Scientist: The starting design is an antibody Fv against the flagellar protein FlgN from Eubacteriales.

The target sequence is: MENLLQELIDVLEQQNATLADMLPAAKEHNAALRKNNPPGMVAAVMRLEEVSGTLHRQDKQREKLQHELAEELGLNRQARLSDILAGAGESPSISRLKPLAAEIKDKIEELSAINDINQALAARGLQFTSRFLNIIAPSDTNTYAGSGVFKNERSTSSVLNKTI

The starting Fv is: VH: QVHLVQSGAEVKKPGASVKVSCKASGYTFTSTFMHWVRQAPGQRLEWMGWIDPYDGDTRYSQKFQDRVTITRDTSASTAYMELSSLRSEDTAVYYCALRDPELEFAQFAIWGQGTMVTVSS VL: DIVMTQSPDSLAVSLGERATINCKSSQNLLLNNYGRQLLAWYQQKPGQPPKLLFYWGTTRASGVPDRFSGSGSGTDFTLTISSLQAEDVAVYYCHQSNVRSRTFGGGTKVEIK

How does it sit on the target?

Colleague: All structures and effects on binding here are computed, not measured. Binder residues carry HC or LC for heavy or light chain, numbered sequentially along each, and unprefixed residues are the target's.

The Fv covers an acidic helix and the loop after it. HC R59, HC R99, LC R100 and LC R102 form salt bridges with the cluster of E68, E71 and E72, while HC F33 and HC W50 lie against E68. On either side, HC D57 pairs with K64 and HC D52 with R77.

Scientist: What does LC N98D do in CDR-L3?

Colleague: It is expected to enhance affinity, and this candidate becomes the current lead. The local contacts don't explain why: a backbone hydrogen bond to M1 disappears, and the aspartate sits near the similarly charged E72. Elsewhere, HC S31 and HC D55 engage R77, and HC R99 settles against L75, while the salt bridges from HC R99 to E71 and LC R102 to E72 break. The benefit may come from a better grip on the target's loop.

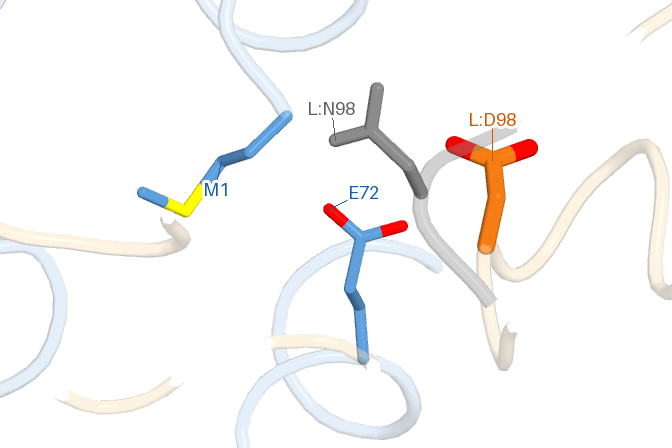
LC N98D near target M1 and E72, with the old side chain gray and overlaid on the new pose, the new one orange and target residues blue. In every panel, a dashed line is a polar contact in that particular model; some don't hold up in repeat predictions, and the text doesn't count them.

Scientist: What about HC F105R in CDR-H3 with LC N33D in CDR-L1?

Colleague: That pair is expected to reduce affinity. HC position 105 only grazes G74 with either side chain. LC N33 hydrogen-bonds to the backbone of E90, a bond the aspartate loses, perhaps because it lacks the amide donor. The newly gained R77 contacts also go, and neither substitution can be blamed alone.

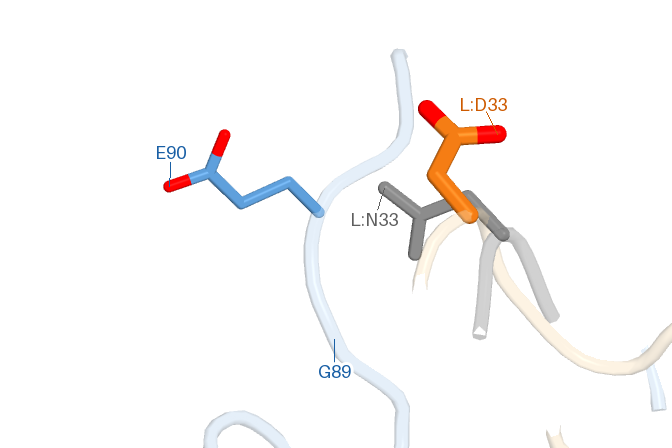
LC N33D beside target G89 and E90.

Scientist: And LC V99F, in CDR-L3?

Colleague: Reduced affinity is expected. The valine nestles against E68, E71 and E72, with its backbone hydrogen-bonded to E72. Phenylalanine reaches L4 and L69 instead, and HC S31 and HC D55 let go of R77. The larger ring probably changes how the Fv sits on the helix.

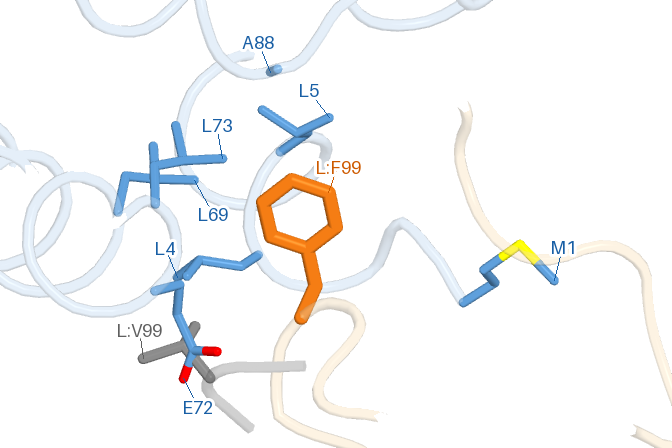
LC V99F, overlaid on the new pose, among target L4, L69, E72 and their neighbours.

Scientist: How does HC R99Y in CDR-H3 fare with LC Y34L in CDR-L1?

Colleague: This candidate is expected to reduce affinity sharply. In the current lead, HC R99 lies along G74 and L75 and hydrogen-bonds to N76 and the G74 backbone. LC Y34 bonds to the A86 backbone and rests on G89. The candidate cannot be placed reliably, so its contacts are unknown, though losing polar anchors on both chains is a plausible cause.

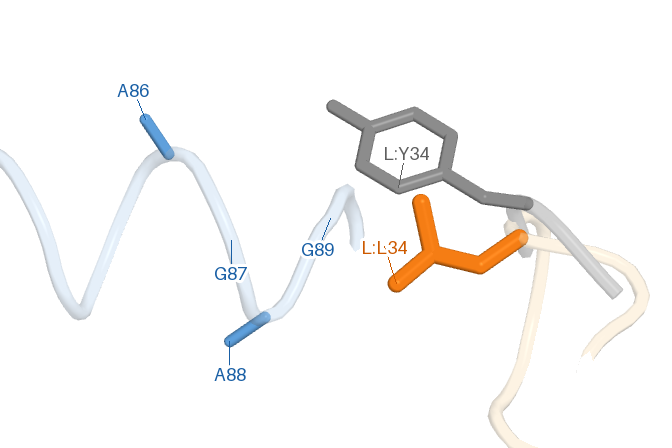
LC Y34L, laid onto the earlier design's pose, beside target A86, G87, A88 and G89.

Scientist: Suppose the light chain takes LC N33L and LC D98V.

Colleague: A large reduction in affinity is expected. The leucine gives up the E90 hydrogen bond for packing against L5, A88 and I94 and a backbone bond to G89. The valine restores the backbone bond to M1. However, the pose shifts: HC R99 trades L75 and N76 for E71, and HC S31 loses R77. The added hydrophobic contact apparently cannot pay for that rearrangement.

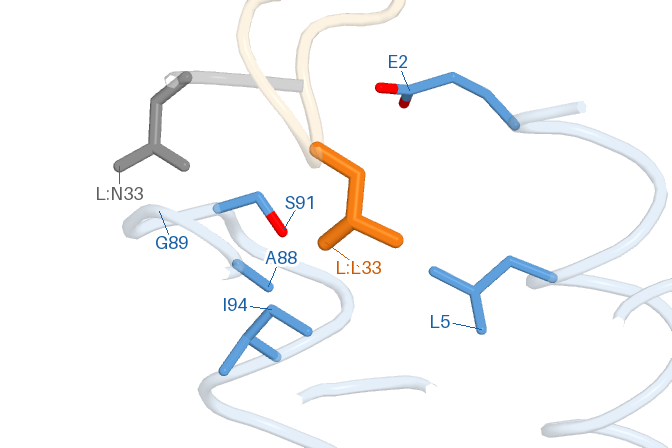
LC N33L, overlaid on the new pose, with target residues including L5, A88, G89 and I94.

Scientist: What happens with HC D52G in CDR-H2 and LC R100Y in CDR-L3?

Colleague: Together they are expected to reduce affinity greatly. HC D52 pairs with R77, while LC R100 bridges to E7 and E68 and leans on L4. Glycine makes no lasting contact, and tyrosine only brushes the target's N-terminus and the region around E90, in a different pose. Those salt bridges may help set the orientation, although their separate contributions are unresolved.

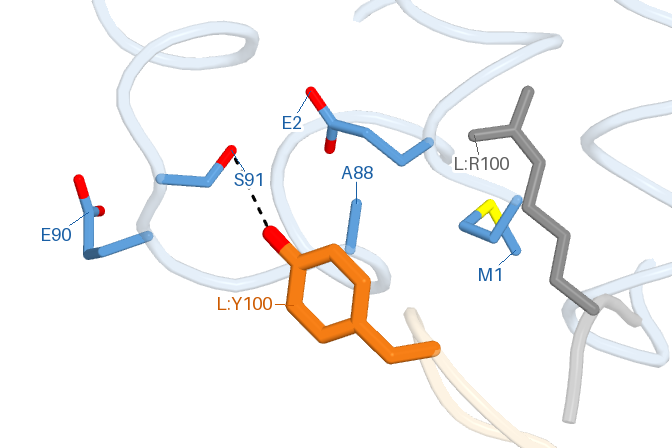
LC R100Y, overlaid on the new pose, near target M1, E2, A88, E90 and S91.

Scientist: What does HC E104Y do on its own in CDR-H3?

Colleague: It is expected to reduce affinity. The glutamate rests against L75, whereas tyrosine merely skims L73, G74 and L75. A flexible side chain seems to fit this spot better than a rigid ring, so a larger residue need not mean more packing.

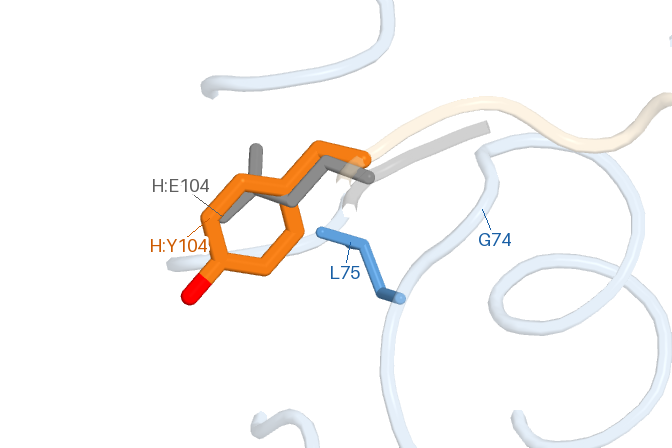
HC E104Y next to target G74 and L75.

Scientist: How about HC D55E in CDR-H2 with HC L103Q in CDR-H3?

Colleague: Here the expectation is reduced affinity. HC D55 forms a salt bridge with R77, but the longer glutamate ends up near E63, a like charge. HC S31 also loses R77, and HC R99 loses contacts with L75 and N76. HC position 103 hardly reaches G74 either way. That points toward the acid's length, without isolating it.

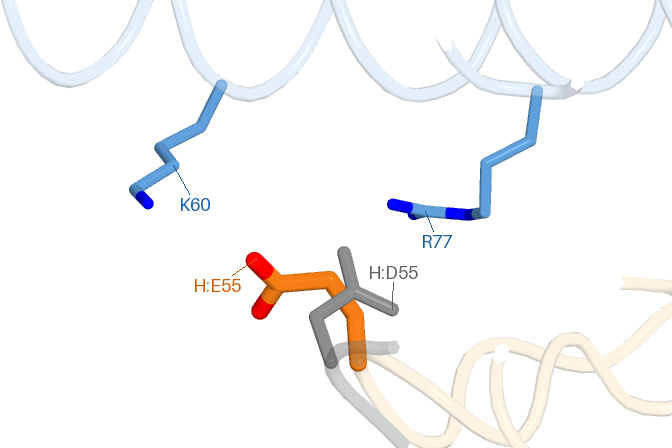
HC D55E with target K60 and R77.

Scientist: What comes of LC Y34K and LC L38K, both in CDR-L1?

Colleague: They are expected to enhance affinity, and both join LC N98D in the current lead. LC K34 keeps the hydrogen bond to the A86 backbone, though it gives up the tyrosine's packing on G89. LC K38 lies against E72 as the leucine does and adds a salt bridge to it. Lysine offers a hydrocarbon stem and a positive tip, which plausibly suits this acidic patch, but the credit belongs to the pair.

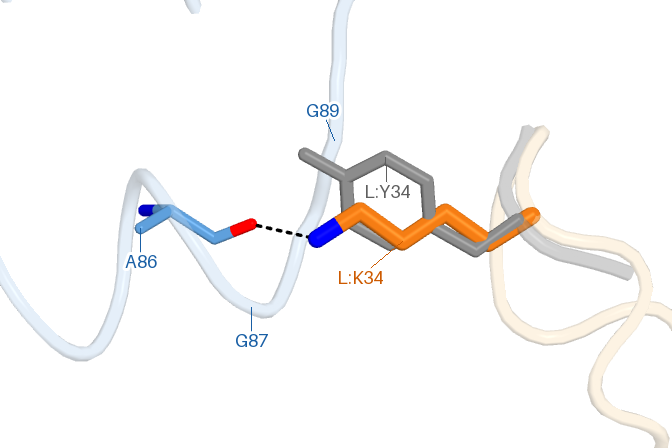
LC Y34K beside target A86, G87 and G89.

Scientist: And HC F33Y in CDR-H1 with HC Y54F in CDR-H2?

Colleague: Affinity is expected to stay about the same, so the current lead is kept. HC Y33 retains the contacts with H67 and E71, and exchanges packing on E68 for a hydrogen bond to its backbone. HC F54 rests on R77 just as the tyrosine does. The rings seem to matter more than the hydroxyls, unless opposing effects cancel.

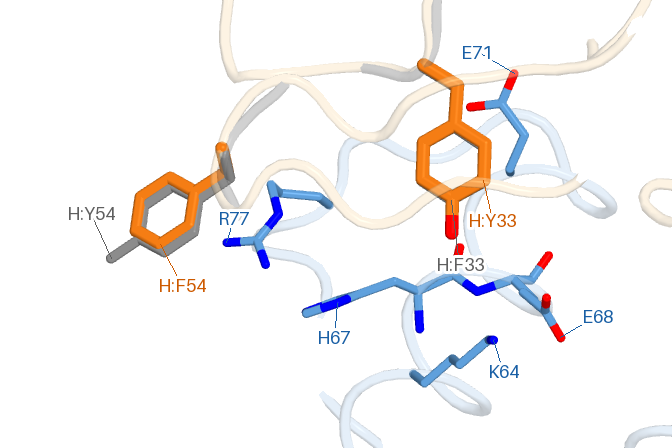
HC F33Y and HC Y54F with target K64, H67, E68, E71 and R77.

Scientist: What if CDR-H3 takes HC P101N and HC A106N?

Colleague: That candidate is expected to reduce affinity. HC N106 stays against E72 and adds a hydrogen bond to its backbone. But the proline's backbone bond to N76 is lost, and HC N101 finds no stable partner. HC S31, HC T32 and HC F33 each lose a contact too. Proline may hold CDR-H3 in a shape worth more than the added bond.

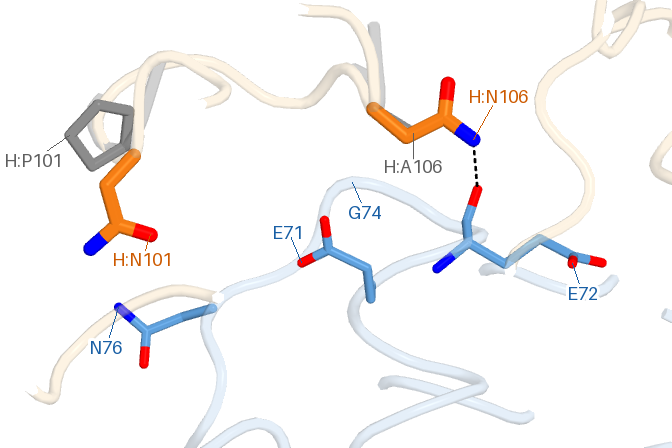
HC A106N and HC P101N near target E71, E72, G74 and N76.

Scientist: What about LC K38L with LC D98N, restoring both starting residues?

Colleague: Expected affinity is greatly reduced. The leucine loses the lysine's packing and salt bridge with E72 and touches M1 instead. The asparagine regains its backbone bond to M1. The starting salt bridges from HC R99 and LC R102 return, while HC S31 and HC D55 release R77. This fits the earlier gain from LC N98D, but does not reveal how much LC K38 contributes alone.

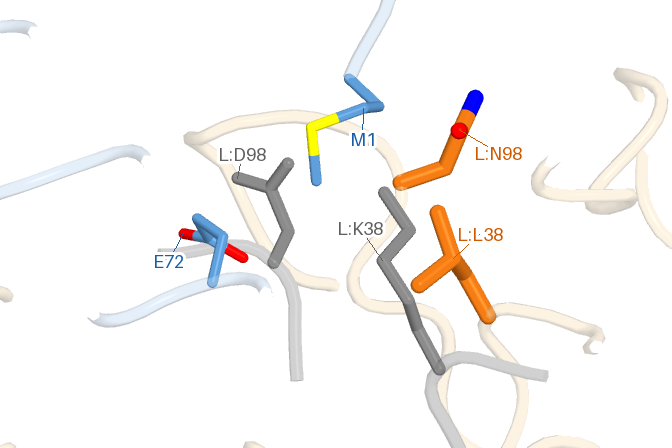
LC K38L and LC D98N with target M1 and E72.

Scientist: How does HC R99Y behave alongside HC F105W?

Colleague: The combination is expected to reduce affinity severely. In the current lead, HC R99 hydrogen-bonds to N76 and the backbones of G74 and L75, while HC F105 scarcely meets G74. No dependable pose emerges for the candidate. Both candidates containing HC R99Y end this way, suggesting that tyrosine cannot replace arginine's several hydrogen-bond donors, though each carries another substitution.

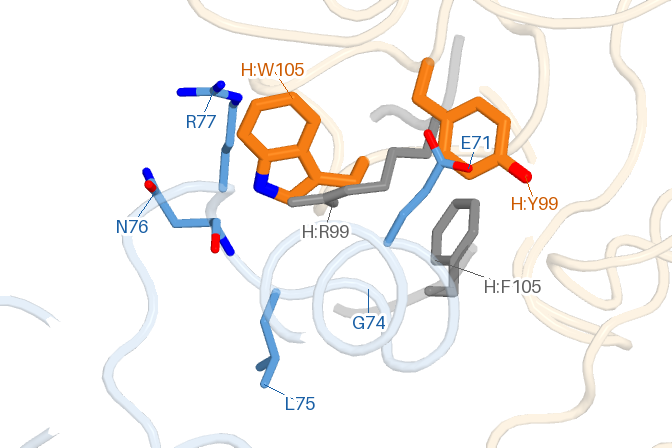
HC R99Y and HC F105W with target E71, G74, L75, N76 and R77.

Scientist: And HC Y54W in CDR-H2 with LC R36G in CDR-L1?

Colleague: These are expected to reduce affinity by a wide margin, which the contacts don't readily explain. Tryptophan still lies against R77, and the glycine removes only a glancing contact with L73. Elsewhere, HC F33 loses its packing on E68 and HC D52 gains some on R77. Extra ring bulk, a floppier CDR-L1 or lost positive charge could each play a part.

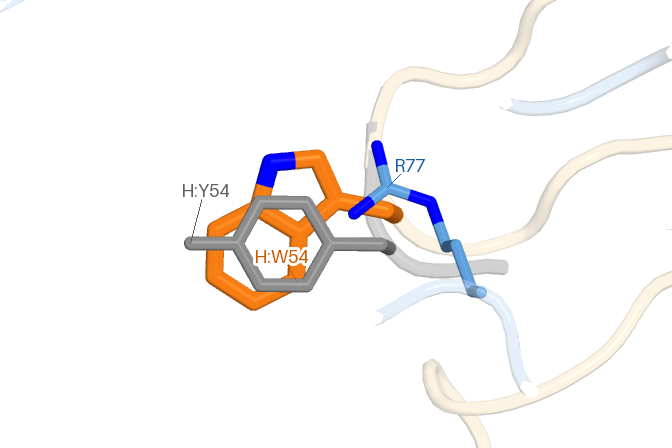
HC Y54W beside target R77.

Scientist: Which design comes out best overall?

Colleague: The one carrying LC N98D, LC Y34K and LC L38K. Together they are expected to enhance affinity greatly over the start, and the interface is predicted with confidence.

Its sequence is: VH: QVHLVQSGAEVKKPGASVKVSCKASGYTFTSTFMHWVRQAPGQRLEWMGWIDPYDGDTRYSQKFQDRVTITRDTSASTAYMELSSLRSEDTAVYYCALRDPELEFAQFAIWGQGTMVTVSS VL: DIVMTQSPDSLAVSLGERATINCKSSQNLLLNNKGRQKLAWYQQKPGQPPKLLFYWGTTRASGVPDRFSGSGSGTDFTLTISSLQAEDVAVYYCHQSDVRSRTFGGGTKVEIK

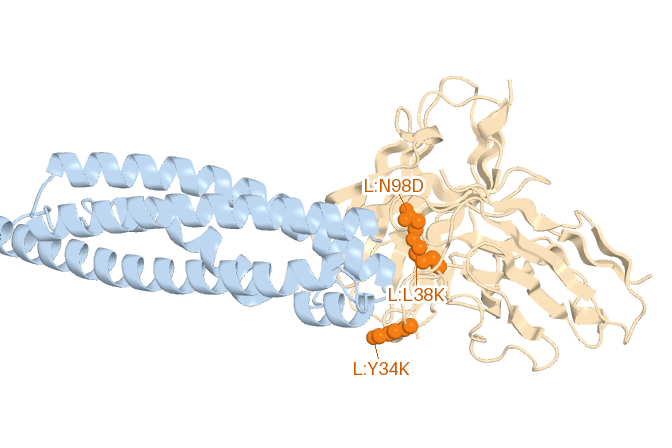
The whole final complex, with the target pale blue, the binder pale orange and the side chains of LC N98D, LC Y34K and LC L38K as orange spheres.

Scientist: So what does this target want from a binder?

Colleague: The predictions favor positive side chains facing the acidic helix: HC R59 at E68, LC R100 at E7 and E68, and LC K38 at E72. Around them they favor aromatic packing from HC F33 and HC W50, a compact LC V99, and a hydrogen-bond donor such as LC K34 for the A86 backbone. LC D98 is favored despite its nearness to E72, so charge has to be judged across the whole interface.

Along the loop from G74 to R77, they favor keeping the hydrogen bonds of HC R99 and HC P101. R77 is best surrounded by the short acids HC D52 and HC D55, the HC S31 backbone, and tyrosine or phenylalanine at HC position 54.

They argue against aromatic rings in place of LC V99 or HC E104 and, on the evidence of paired substitutions, against removing the charged anchors. New contacts that come at the cost of the grip on R77 and its loop are also best avoided.